Scientist: The target is a Vibrio glycosyltransferase, possibly just one domain: RFEGLPMAALEAMARGVVVISLKVGRLPDIIQTGNNGFIADDVPALALNLQHWMAMEKSQQERIRENARQTIVEQFSTESVIPVLLTQ

The starting design is a 66-residue minibinder: MSEEEAFEEIEKIIDAILEEKDLDFDEINFVIIVEDADGKEAEFYVSVRKVFRGGRNRYRYVFKYI

The predicted pose of the binder on its target:
């Protein structure tokens, strides 16, 4: 279930710390740029994402932080038990 | 690019952003994830704090590998 997901990214999102990343592993499956974090194809695009993130208004920054936290709550609290028990 | 080179590139990007314009935050933190030339992940926690000193805004920031 967590294969290909950097634990540092999951832990950051769970704490409301925004992740700004290249397309690493399965992160594109859980991060939608501008909603709950930022994903880029290369370093120049990552730099644009970072500039955008750091320049956002505080209220928008807080919304993205909360969205990141909610992504972990919604996607990992309900699925981590049932798939493990059923997929033997 | 080595993990050290990735760190230096990211640091330069942040420095450029901070020098370009006064930004609307007191403190901002985030995690950056990139890959080095070997395909290994490099993960950094970044925290930037705005402080007023010498009649202008200045920035103090920390980078940590995680």
């Amino acid at each position: 279930r967590f294969e290909g997901l950097p634990m540092a990214a999951l832990e950051a999102m769970a704490r409301g710390v925004v992740v700004i990343s290249l397309k690493v592993g399965r992160l594109p499956d859980i991060i939608q740029t501008g909603n709950n974090g930022f994903i880029a194809d290369d370093v120049p695009a990552l730099a644009l994402n970072l500039q955008h993130w750091m320049a956002m208004e505080k209220s928008q920054q807080e919304r993205i932080r909360e969205n990141a936290r909610q992504t972990i709550v919604e996607q990992f609290s309900t699925e981590s038990v049932i798939p493990v028990l059923l997929t033997q | 690019m080595s993990e050290e080179e990735a760190f230096e590139e990211i640091e330069k990007i942040i420095d450029a952003i901070l020098e370009e314009k006064d930004l609307d935050f007191d403190e901002i933190n985030f995690v950056i994830i990139v890959e080095d030339a070997d395909g290994k992940e490099a993960e950094f926690y970044v925290s930037v704090r705005k402080v007023f000193r010498g009649g202008r805004n200045r920035y103090r920031y920390v980078f940590k590998y995680i």

Where does it sit?

Colleague: Along a target strand and the neighboring helices and loops. All structures and binding outcomes here are computed predictions, not measurements. Mutated residues are always the binder's, and those they touch are the target's.

Scientist: Take M1Q, I14Q, F30L and I66V. M1 grazes V43, I14 touches L50, I66 touches A8, and F30 nestles among I20, L50, W53 and M54.

Colleague: Predicted binding is greatly reduced, and no reliable pose emerges. Losing hydrophobic packing at positions 14 and 30 may contribute.

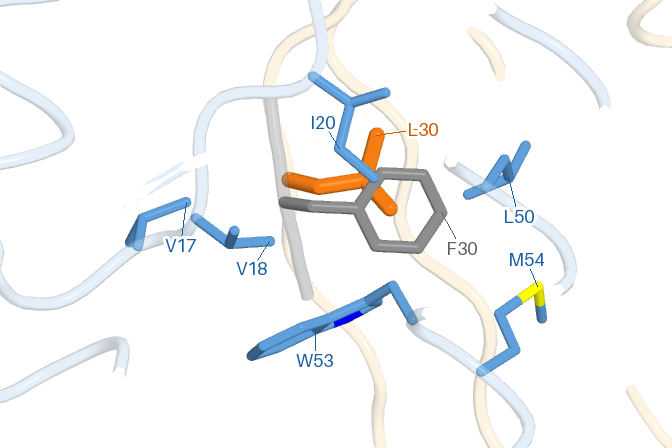
F30L, old side chain gray and new orange, with target I20, L50, W53 and M54 in blue. Throughout, dashed lines are the polar contacts of just the one model drawn; a bond that most other predictions lack is treated as absent in the text.

Scientist: What about F30V with E41K? E41 touches P6 and V24.

Colleague: Predicted binding is unchanged, so the starting design stays. V30 contacts V18 and I20, and K41 keeps V24. An aromatic at position 30 appears dispensable here.

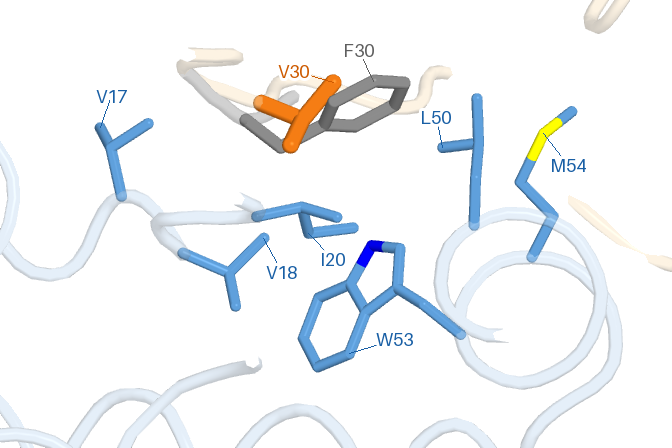
F30V with target V18, I20, L50 and W53.

Scientist: And L23Y with D24P, in the loop? L23 touches M54 and A55; D24 touches K58.

Colleague: Computed binding goes up, making this the best design so far. Y23 keeps both contacts and hydrogen-bonds to Q51, while P24 rests against A55. The added bond and a stiffer loop may help.

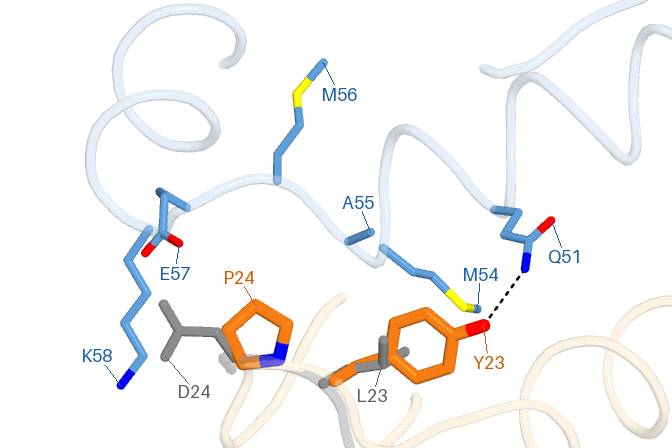
L23Y and D24P with target Q51, M54, A55 and K58.

Scientist: From there, I17F, L18W, Y23S and E35W? I17 touches L50 and Q51, L18 touches M54, and E35 touches V24.

Colleague: Computed binding goes down sharply, with no trustworthy pose. Bulky aromatics may crowd the interface while serine removes tyrosine's packing.

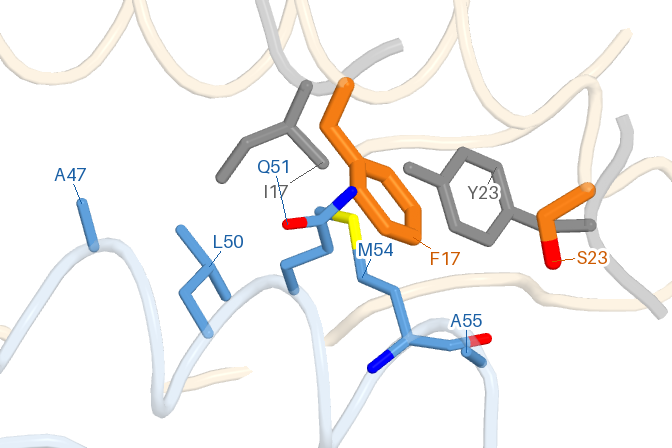
I17F and Y23S, overlaid on the earlier pose, with target L50, Q51 and M54.

Scientist: What of E35K and E41P, where both glutamates touch V24?

Colleague: This candidate leaves predicted binding unchanged and is set aside. Both retain V24. K35 hydrogen-bonds to K23's backbone, perhaps offsetting binder I33's lost bond to S21.

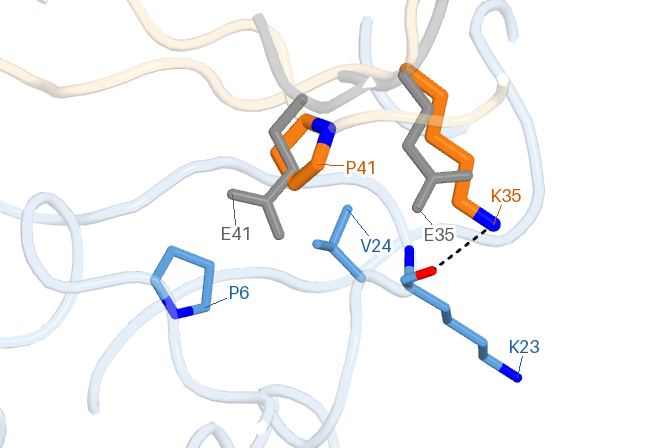
E35K and E41P with target P6, K23 and V24.

Scientist: And I14S with Y23R? I14 touches L50; Y23 touches Q51, M54 and A55.

Colleague: Predicted binding is much reduced. S14 meets M54 and R23 bonds to A55's backbone, but the binder loses its hydrogen bonds to Q51 and D26's salt bridge to K58, probably outweighing those gains.

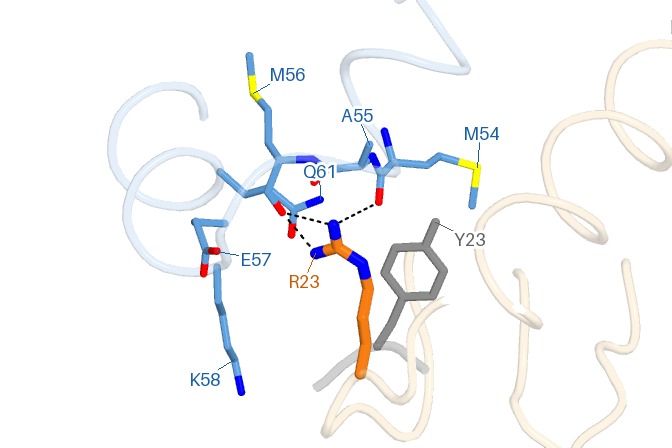
Y23R, with the old binder overlaid on the new pose, near target M54, A55 and K58.

Scientist: How about L18M and E41N? L18 meets M54; E41 meets P6 and V24.

Colleague: Computed binding goes down. M18 keeps M54, but N41 only brushes its partners and binder E35 leaves V24, suggesting a looser hold on that target loop.

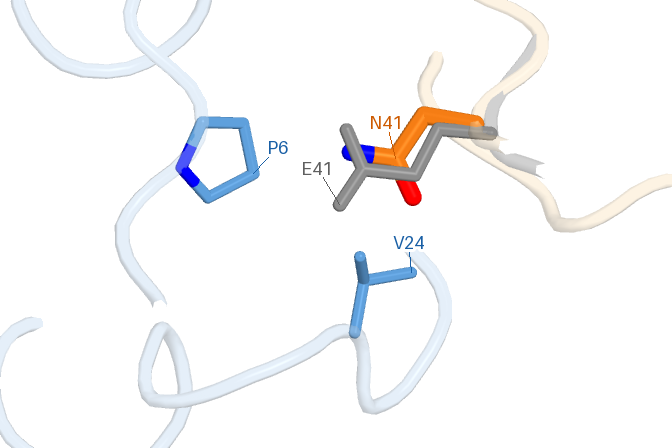
E41N with target P6 and V24.

Scientist: Consider E11R, I17V, F44V and R49K. Only I17 has steady contacts, with L50 and Q51.

Colleague: Predicted binding is greatly improved, and this becomes the best design so far. Binder V17 adds A47; the other three still lack steady contacts. Binder I13 gains V43, I32 gains L46, and N29 makes a backbone hydrogen bond to W53, though I14 and I33 shed contacts. Valine may let the helix settle closer, but no mutation is isolated.

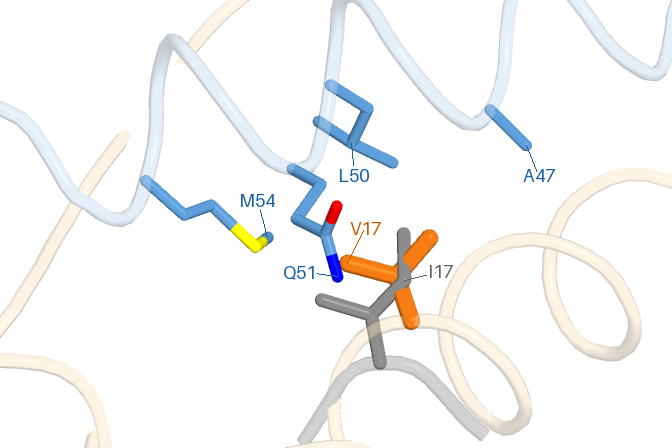
I17V with target A47, L50, Q51 and M54.

Scientist: On that design, E35K and Y61P? E35 touches V24; Y61 has no steady partner.

Colleague: Computed binding goes down. K35 keeps V24, but binder N29's bond disappears. Since an earlier candidate tolerated E35K, proline disturbing a binder strand seems the likelier cause.

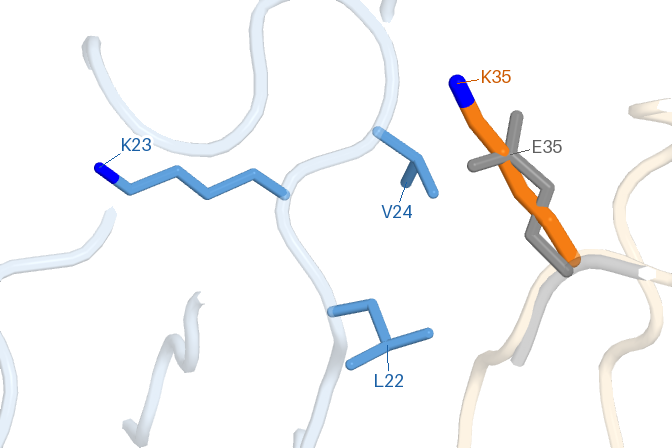
E35K with target L22, K23 and V24.

Scientist: What about Y23F, I28T, I33S and Y45V? Y23 touches Q51, M54 and A55, I28 touches W53 and M54, and Y45 touches target V17. I33 contacts V19, S21 and V24, pairing backbones with I20 and L22.

Colleague: Predicted binding is strongly reduced. F23 keeps its contacts and T28 hydrogen-bonds to W53 and R65, but V45 loses contact and S33 has only a backbone bond to S21. Lost packing and strand pairing probably matter.

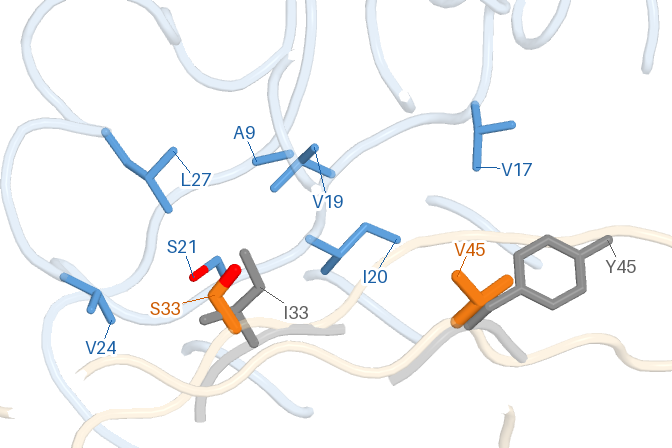
I33S and Y45V with target V17, V19, I20 and S21.

Scientist: And I28L with F63L? I28 lies against W53 and M54; F63 has no steady contact.

Colleague: Predicted binding is unchanged, so neither is kept. L28 holds both partners, suggesting leucine substitutes adequately. Binder N29's bond goes, so it seems inessential.

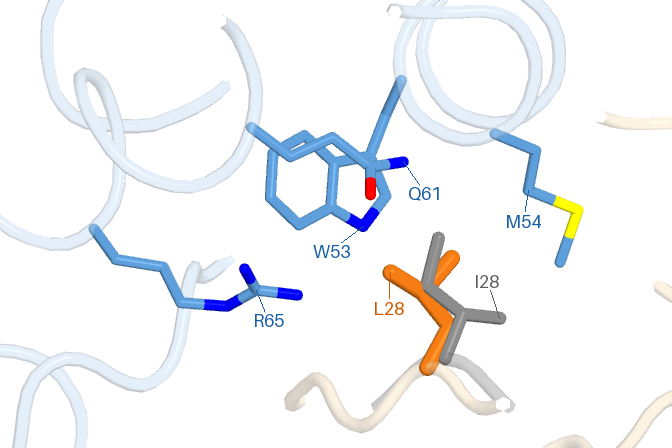
I28L with target W53 and M54.

Scientist: Take V17L, V31L, E35M and I66W. Binder V17 touches A47, L50 and Q51, E35 touches V24, and I66 touches A8. V31 touches A12 and pairs with V18 and I20.

Colleague: Computed binding goes down. L31 adds A8 and V19, and M35 and W66 keep their partners, but L17 trades A47 for M54. The larger residue may undo the helix's closer fit.

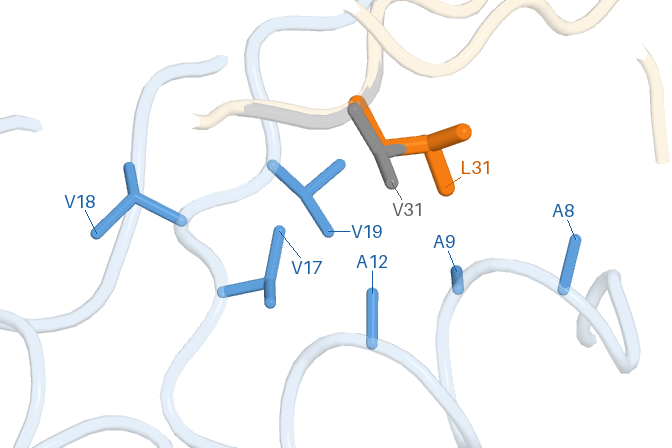
V31L with target A8, A12, V18 and V19.

Scientist: How about E20Q, E41P, E43P and Y45A? E20 grazes Q51; the others touch target V24, A8 and V17, respectively.

Colleague: Predicted binding is reduced. Q20 still grazes Q51 and both prolines make contact, but A45 makes none steadily. Lost tyrosine packing or prolines distorting the strand could be responsible.

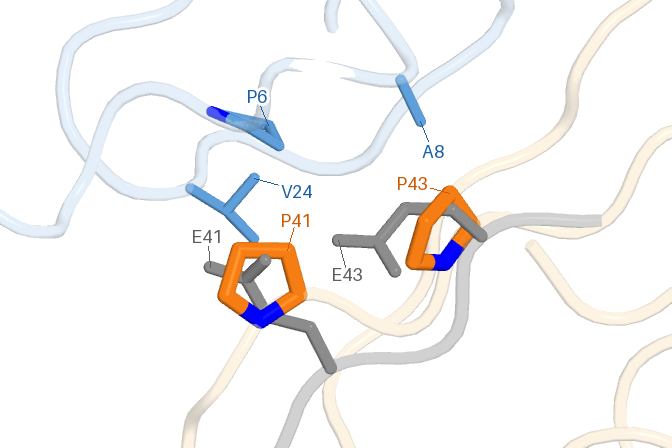
E41P and E43P with target P6, A8 and V24.

Scientist: And I14V, K21G, I28L and E41P? I14 grazes L50 and M54, K21 grazes Q51, I28 touches W53 and M54, and E41 touches V24.

Colleague: Here computed binding goes down. V14 brushes L50, G21 loses contact, L28 keeps its partners and P41 adds P6. The contacts don't clearly explain it; glycine may loosen the loop.

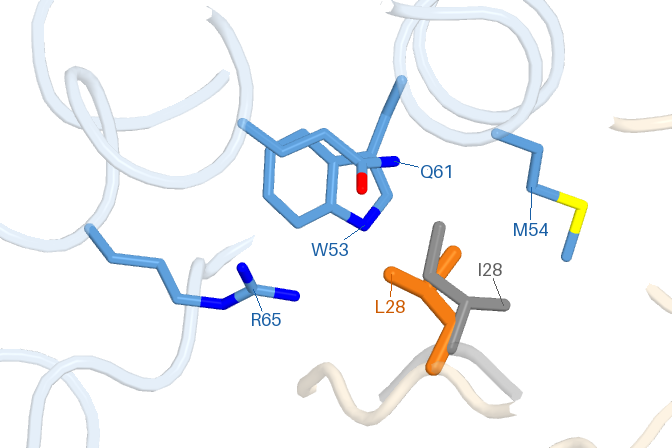
I28L near target W53, M54, Q61 and R65.

Scientist: What if K21G and I28L come with A16R and L18A? A16 has no steady partner; L18 touches M54.

Colleague: This candidate's predicted binding is reduced. Of the four, only L28 holds contacts. Binder A18 and F30 both lose M54, so poorer burial of that methionine may contribute.

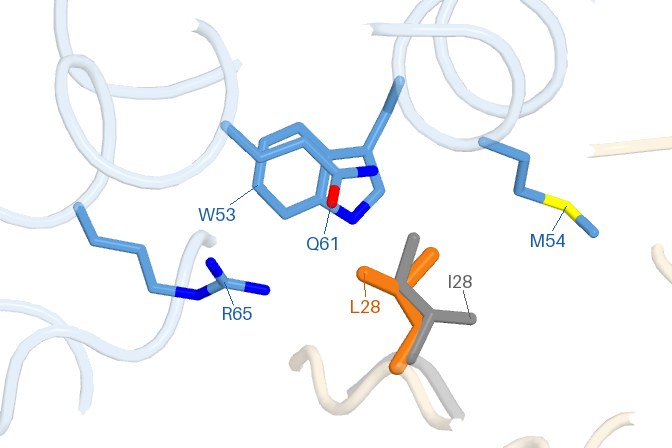
I28L beside target W53 and M54.

Scientist: Consider Y23V, I28F, F30V and E35W. The first three original residues all touch M54 and its neighbors; E35 touches V24.

Colleague: Computed binding goes down steeply. V23 and F28 retain only M54, V30 contacts V18 and I20, and W35 shifts to L22 and K23. F30V was tolerated earlier, so cumulative losses along the target helix seem likelier to blame.

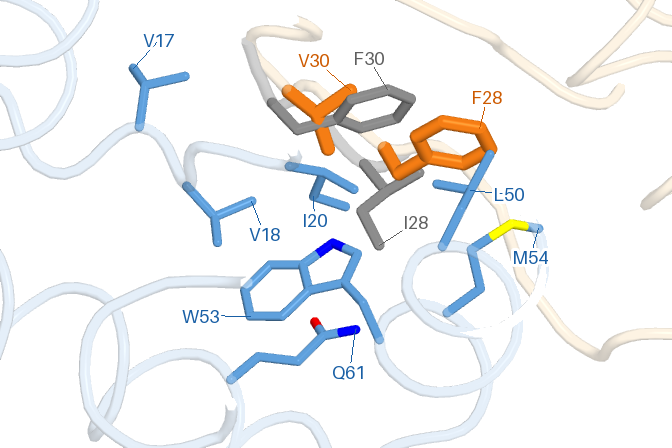
F30V and I28F with target I20, L50, W53 and M54.

Scientist: What of Y23Q, P24L, I28M and I33L? Y23, P24 and I28 together cover Q51, W53, M54 and A55; I33 grips the target strand.

Colleague: Predicted binding is greatly reduced. Without a dependable pose, contacts can't explain it, though disturbing both patches together is a plausible cause.

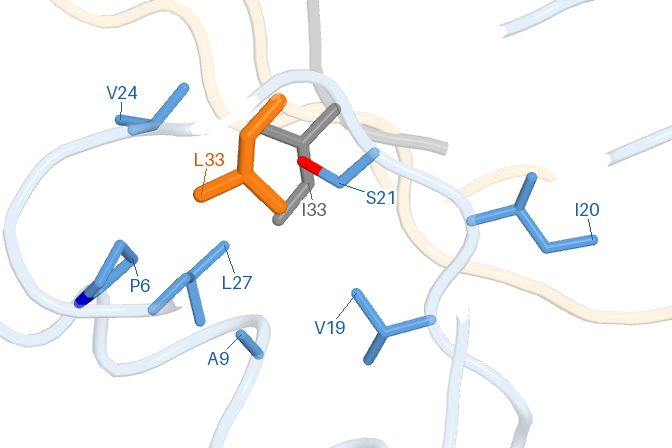
I33L with target V19, I20, S21 and V24.

Scientist: And F25M, I32V, Y45N and I66L? The originals touch target M54, L46, V17 and A8, respectively.

Colleague: Computed binding goes far down. V32 and L66 keep their partners, but M25 moves to K58 and Q61, and N45 only brushes target V17. Binder V17 also loses A47 and L50, suggesting the helix shifts out of register.

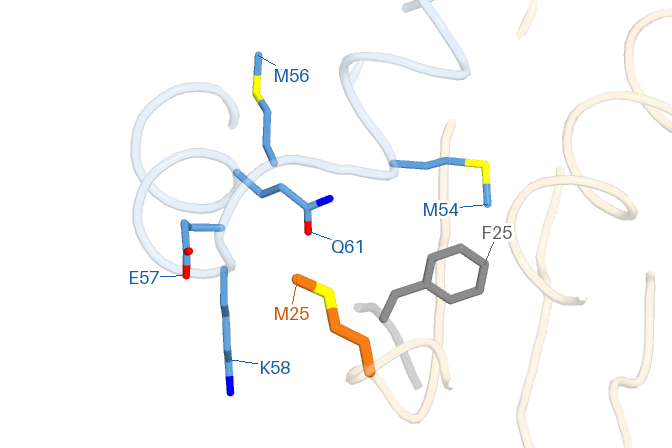
F25M with target M54, K58 and Q61.

Scientist: Which design is best overall?

Colleague: The one carrying E11R, I17V, L23Y, D24P, F44V and R49K, with a confident modeled interface and predicted binding greatly improved over the start: MSEEEAFEEIRKIIDAVLEEKDYPFDEINFVIIVEDADGKEAEVYVSVKKVFRGGRNRYRYVFKYI

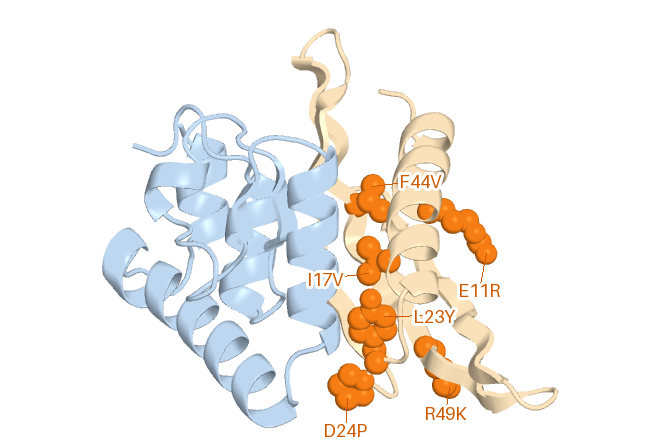
The final complex, target pale blue and binder pale orange, with side chains changed from the start as orange spheres.

Scientist: So what does this target want?

Colleague: The predictions favor a hydrophobic binder strand, with V31 and I33 pairing backbones with target V18, I20 and L22, and Y45 alongside covering target V17. Against the target helix, they favor I13, a compact valine at 17, tyrosine and proline at 23 and 24, and nonpolar side chains at 18, 25, 28 and 30 surrounding M54, with acidic D26 meeting K58.

They disfavor bulk at 17, small or polar replacements for hydrophobic contacts, glycine at 21, and strand prolines at 43 or 61. Because mutations always come in groups here, each preference remains an inference.